# Design review: a minibinder against an LprI-like domain

## The starting interface

The starting design was a 66-residue minibinder with two helices, aimed at a lysozyme inhibitor LprI-like N-terminal domain-containing protein from Gammaproteobacteria. All structures and binding changes described here were computed, and none was measured.

Target sequence: MKKLILFGVISGGILFWSIHLQADNFDCRNAATQTEINQCVYQDFQQKDEELNHIYQQYYAKLEGVRKDQLKQAQLVWINFRDLSCQYEADYYQGGSLAPMVYSSCLKDKTTERISDLKNYIALY

Starting design: MTKLEKIRELKKEAREKYLEEADKILKMPGHSDKNMKRRAEELKKLDDVYDKVMDQLTELEEEAEQ

In silico complex, binder last:
Amino acid sequence: MKKLILFGVISGGILFWSIHLQADNFDCRNAATQTEINQCVYQDFQQKDEELNHIYQQYYAKLEGVRKDQLKQAQLVWINFRDLSCQYEADYYQGGSLAPMVYSSCLKDKTTERISDLKNYIALY
Amino acid sequence: MTKLEKIRELKKEAREKYLEEADKILKMPGHSDKNMKRRAEELKKLDDVYDKVMDQLTELEEEAEQ
């Protein structure tokens, strides 16, 4: 995966080269190759990860005292569990172009499940 | 719909079908080494078919653009 490095000329008004953002800005409507598909599945996970952070903050804001600390500690352990579990699944495909797709799909699915769990916690209270 | 637009729609449909079928394979239960091997074999078969279809559609698209 190539990193995007932006260089610009502030004075003079001449723009020659820019290195665009890589996977995070890829337009998925026309994805075709495995590399492009892998980037798009990763973007799908990123959207779920952002939604998770939003739902977590909503629940965190409703809590006080030690309950905030308990939720924070549980969330940090859960994130680590998610990442390690998905790496375990993806490592079966090691060295192949399918491994990143498997990893990102696993992250997305587990994150979607956690979002549902946190929404249920909020709805009970 | 132009020939080029039709080819692009077929590429979109192929991608969507691939992702749908890949998701079904990856959600199959079982974490034994045997089950993981079976999922990997099925995903490889699906990927091979997708690659062939997409290569053909890409060649047609390139011809239509000239």

At one end of the interface, binder R15 hydrogen-bonded to the backbone of target R29 and A31, while binder Y50 and M54 lay against target A32. In the middle, binder Y18, L26, L43 and D47 covered a largely hydrophobic patch made of target Q34, I37, Y93, L98, M101 and V102. At the other end, binder H31, M36, R39 and A40 gathered around target E89, Y92 and Y93.

Each round mutated the template, meaning the best design so far, and was judged against it. All mutations were in the binder.

## The central patch and its flanks

In round 1, L26Y/D47E made for a much worse predicted binder. Binder L26, on the first helix, had rested on target V102, and D47, on the second, on target L98. The variant could not be placed reliably, so its contacts were unknown. Tyrosine may have been too large for the leucine site, but this round could not separate the two mutations.

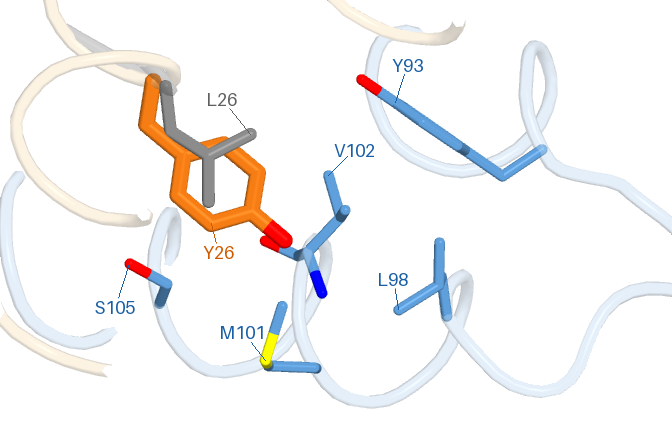
L26Y laid onto the template's pose near target Y93, M101 and V102, with the old side chain gray, the new one orange and target residues blue. The close-ups each come from a single predicted structure, whose polar contacts are dashed; a bond that most other predictions lack is treated as absent in the text.

Round 2's variant, Y18L/M54F, showed a large loss in predicted affinity. Binder Y18, on the first helix, had hydrogen-bonded to target Q34 and lain against I37 and M101, while binder M54 had covered target A32. No dependable pose emerged. A leucine side chain cannot make that hydrogen bond, and a rigid phenylalanine may fit the target loop less well than methionine, so either could have contributed.

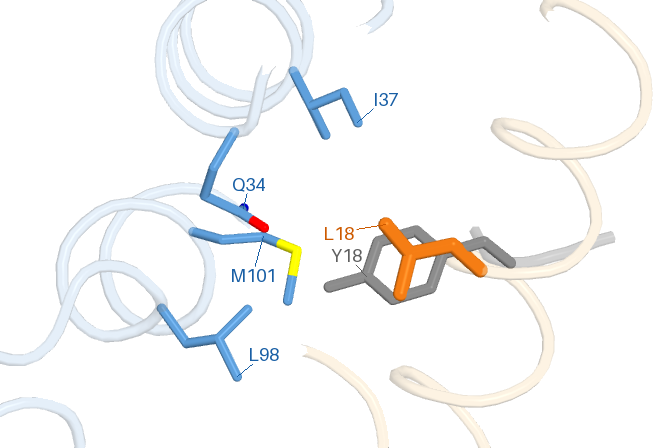
Y18L beside target Q34, I37, L98 and M101.

When H31Q/M36Y was modeled in round 3, the complex was destabilized. H31, in the binder's connecting loop, had hydrogen-bonded to target E89, and M36, on the second helix, had touched target E89 and Y92. The new arrangement was uncertain. Glutamine may not have reproduced histidine's bonding geometry, or the added ring may have crowded target Y92.

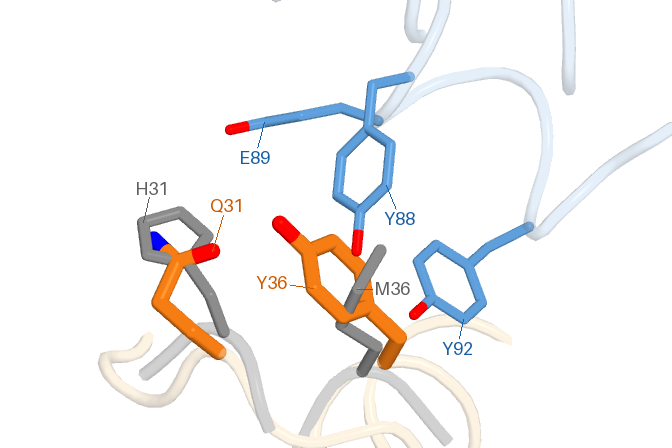
H31Q and M36Y with target Y88, E89 and Y92.

Introducing L26M/M54D in round 4 sharply lowered predicted affinity. The original side chains had made nonpolar contacts with target V102 and A32, respectively, and the variant had no trustworthy placement. Methionine is a mild replacement for leucine, whereas aspartate puts a charge into a nonpolar contact. That made M54D the likelier cause, on chemical grounds alone.

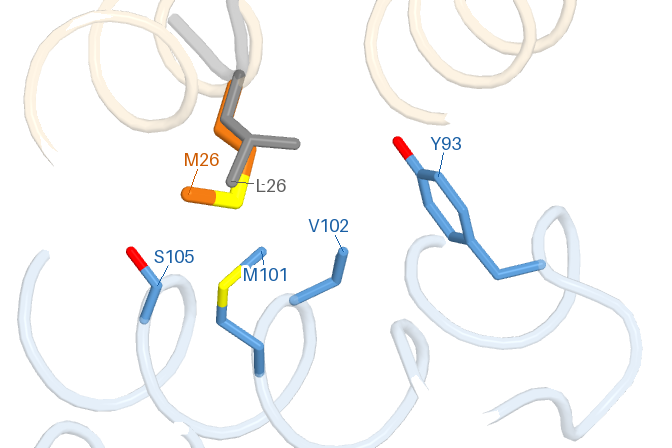
L26M near target Y93, M101, V102 and S105.

In round 5, D23E/A40M gave a far weaker binder in the prediction. Binder D23, on the first helix, had sat near the like-charged target D109, and glutamate kept that charge. Binder A40 had fitted against target Y92 and Y93, where a long methionine may have lacked room. The model was too unsure of the pose to confirm this.

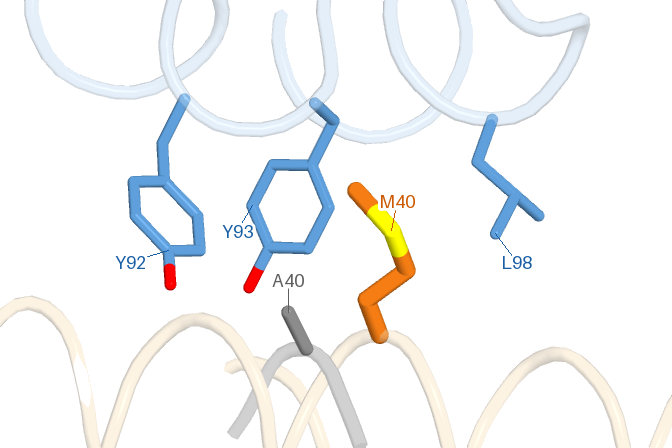
A40M next to target Y92, Y93 and L98.

Round 6's T2S/H31Y came out with a loss in computed affinity. Binder T2, near the amino terminus, had no lasting contact, so suspicion fell on H31 and its hydrogen bond to target E89. The variant's contacts could not be established. Both replacements for this histidine had now accompanied losses, suggesting that hydrogen-bonding ability alone was not enough there.

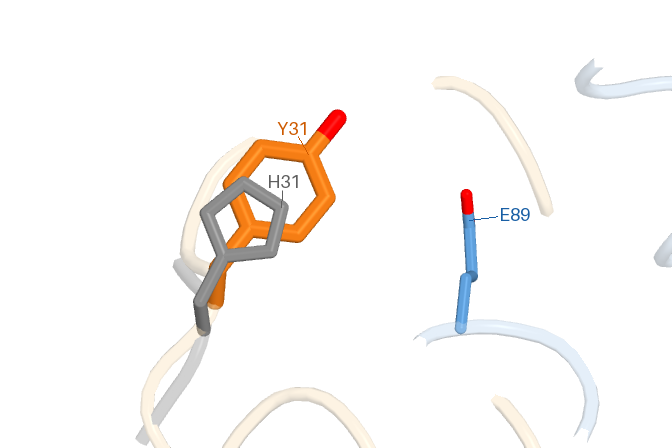
H31Y with target E89.

## Around target Q34, S97 and L98

With D47E/K52E modeled in round 7, the complex was strongly stabilized, and this variant became the template. Binder D47 had touched only target L98. E47, longer by one methylene, kept that contact, reached target Q34 and hydrogen-bonded to target S97. Binder position 52 made no steady contact before or after, so the extra reach at 47 was the probable source of the gain. By the same reasoning, L26Y was the likelier problem in round 1.

Elsewhere, the packing of binder Y18 shifted from target M101 to Q34. Binder D33 gained a hydrogen bond and packing against target Y92, while binder A40 lost contact with that ring.

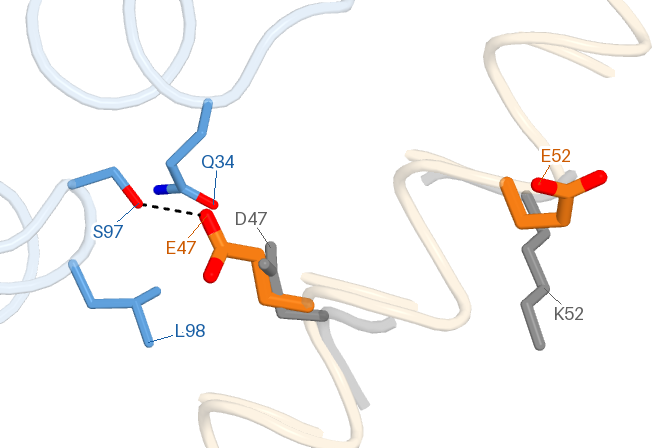
D47E and K52E, shown with target Q34, S97 and L98.

Putting E47N/Q56E into the new template in round 8 greatly reduced predicted affinity. Binder N47 still touched target L98 and formed a hydrogen bond to Q34, but the bond to S97 was gone. Packing was also lost between binder Y18 and target Q34 and between binder K44 and target L98, although binder M36 picked up target Y88. With position 56 making no steady contact, the result suggested that asparagine, like aspartate, was too short.

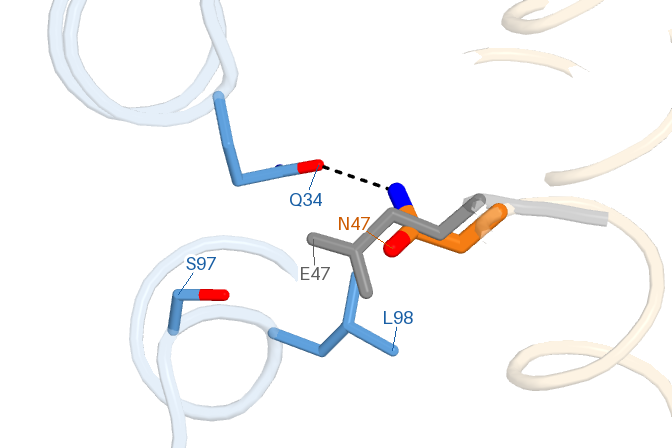
E47N beside target Q34, S97 and L98.

In round 9, L19P/L43Y produced a much poorer predicted binder. Binder L19 had only grazed target I37, but it lay within the first helix, which proline tends to disrupt. Binder L43 had nestled among target Y93, L98 and M101, where tyrosine may have been too bulky. Without a credible pose, both explanations stayed open.

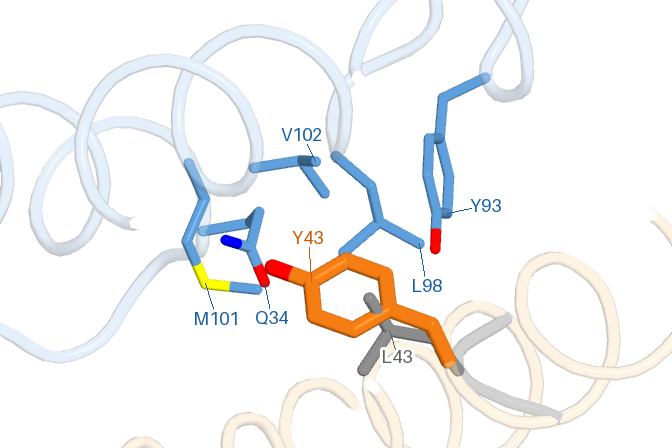
L43Y laid onto the template's pose among target Y93, L98 and M101.

Round 10's A22G/L43M registered a large drop in modeled affinity. On the first helix, G22 gave up alanine's faint contact with target M101. Binder M43 kept target Y93 and L98 but also lost M101, while binder M36 gained target Y88. Poorer coverage of M101 may have combined with glycine's tendency to loosen a helix.

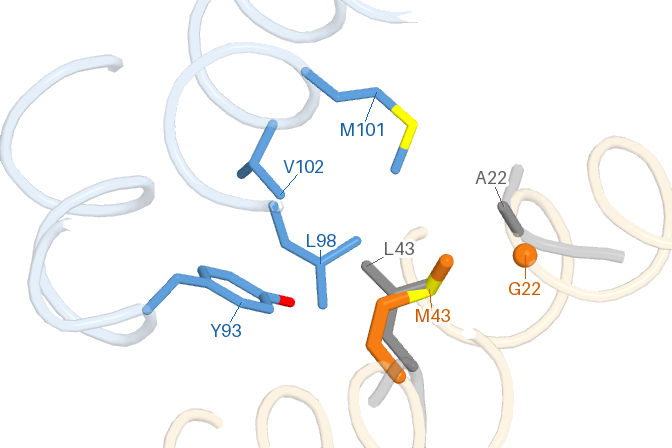
A22G and L43M with target Y93, L98, M101 and V102.

## The binder's first helix and the edge at target Y92

Modeling L19W/D33M in round 11 left the complex greatly destabilized. Tryptophan added considerable bulk where binder L19 had just brushed target I37. On the second helix, methionine removed the carboxylate of D33, which had hydrogen-bonded to target Y92. Either change could have mattered, and no reliable binding position was found.

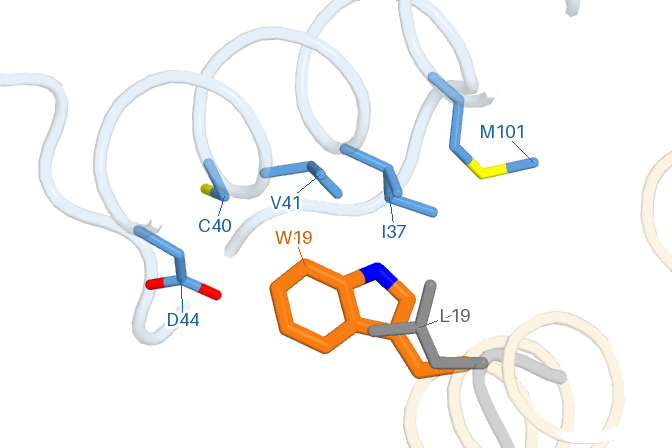
L19W near target I37, C40, V41, D44 and M101.

Introducing L26E/K37T in round 12 cut predicted affinity steeply. Binder L26 had covered target V102, and binder K37 had lain along target Y92. The pose was unresolved, but a charge suits a valine surface poorly, and threonine lacks lysine's long aliphatic stem. Aromatic, flexible and charged replacements for L26 had all accompanied large losses, though always with another mutation.

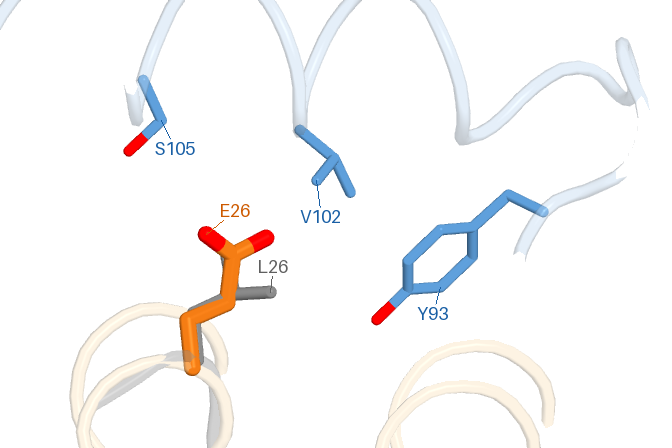
L26E laid onto the template's pose by target Y93, V102 and S105.

In round 13, K27Y/M36Y made for a far worse computed binder. In the template, K27 on the first helix had formed a salt bridge with target D109, which tyrosine could not retain. M36Y again put a rigid ring where methionine had fitted against target E89 and Y92. The variant's placement was too uncertain to show which mattered more.

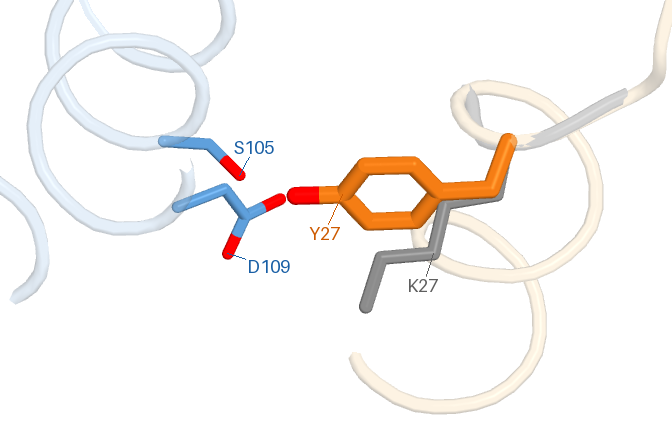
K27Y laid onto the template's pose near target S105 and D109.

Round 14's D33W/K37F showed a heavy loss in predicted affinity. Binder W33 still touched target Y92 but lacked aspartate's hydrogen bond, and binder F37 lost the contact that lysine had made with the same ring. This edge appeared to prefer a polar partner and a flexible chain to added aromatic bulk.

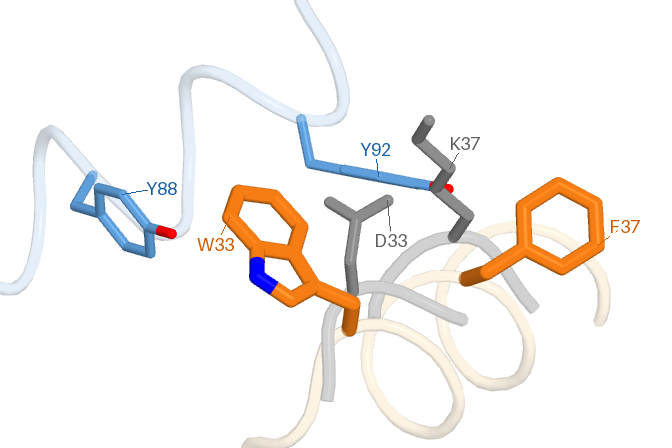
D33W and K37F beside target Y88 and Y92.

## The target backbone from Y93 to G96

When I7V/K44Y was modeled in round 15, the complex was stabilized, and the variant became the template. Binder K44, on the second helix, had touched only target L98. Y44 kept that contact, lay against target Y93 and hydrogen-bonded to the backbone of Y93 and G96. Binder L19 also settled onto target I37, while binder L43 lost target M101. Position 7 had no steady contact in either form, so the gain probably came from tyrosine offering both a ring for packing and a hydroxyl for the backbone.

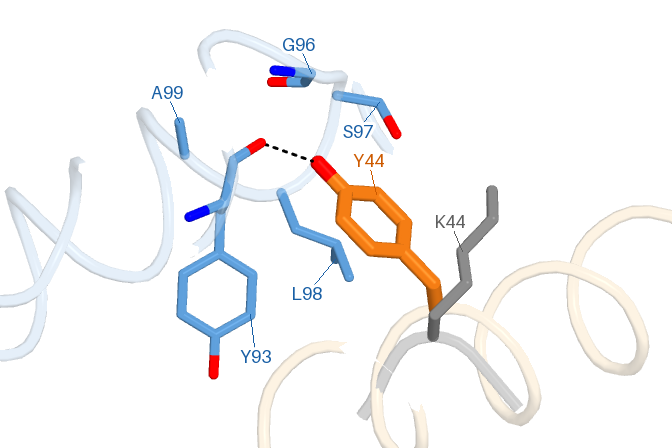
K44Y with target Y93, G96, S97 and L98.

Bringing L4E/Y44K into that template in round 16 lowered predicted affinity. The restored lysine touched only target L98, giving up the backbone hydrogen bonds and the packing on Y93. The shifts at binder L19 and L43 also reversed. Position 4, on the first helix, had no stable contact either way, so this reversal supported the case for Y44 without strictly isolating it.

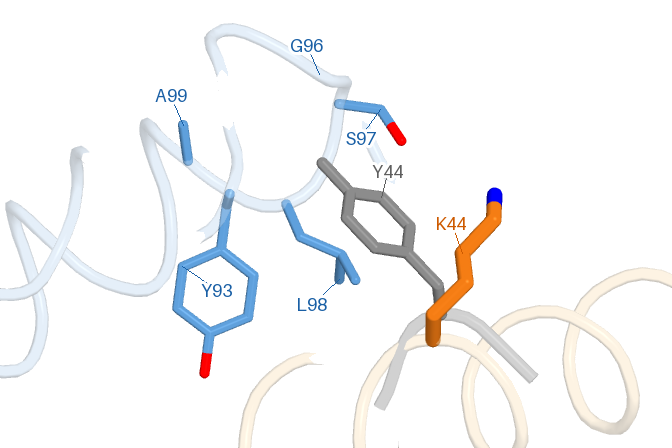
Y44K with target Y93, G96, S97 and L98.

## The whole interface

The best design was the round 15 variant, carrying I7V/K44Y/D47E/K52E. It was predicted to bind far better than the start, with a confidently modeled interface.

Final design: MTKLEKVRELKKEAREKYLEEADKILKMPGHSDKNMKRRAEELYKLEDVYDEVMDQLTELEEEAEQ

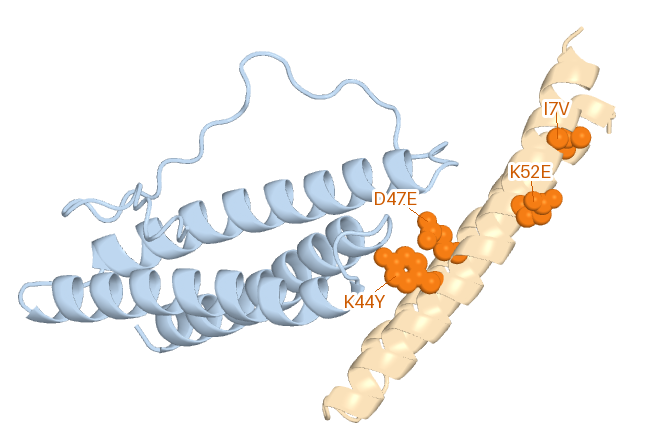
The final complex, with the target pale blue, the binder pale orange and the side chains changed by I7V/K44Y/D47E/K52E as orange spheres.

The predictions favored a binder that surrounded target L98 and bonded to the polar groups beside it. That meant a glutamate at binder position 47, long enough to reach target S97, and a tyrosine at 44 for the backbone of target Y93 and G96. V7 and E52 may simply have been passengers.

The preferred binder also kept leucines at 19, 26 and 43, a small alanine at 40 and methionines at 36 and 54 for packing. Its D33 and K37 held target Y92, its Y18 bonded to target Q34, and its R15 and Y50, never mutated, bonded to the backbone of the target loop from R29 to A32.

Although paired mutations left individual blame uncertain, the predictions argued against extra bulk at binder positions 19, 26, 40 and 43, aromatics at 27, 33, 36 and 37, and acids at 26 and 54. They also disfavored replacing Y18 or H31, shortening the side chain at 47, and putting proline or glycine within the first helix.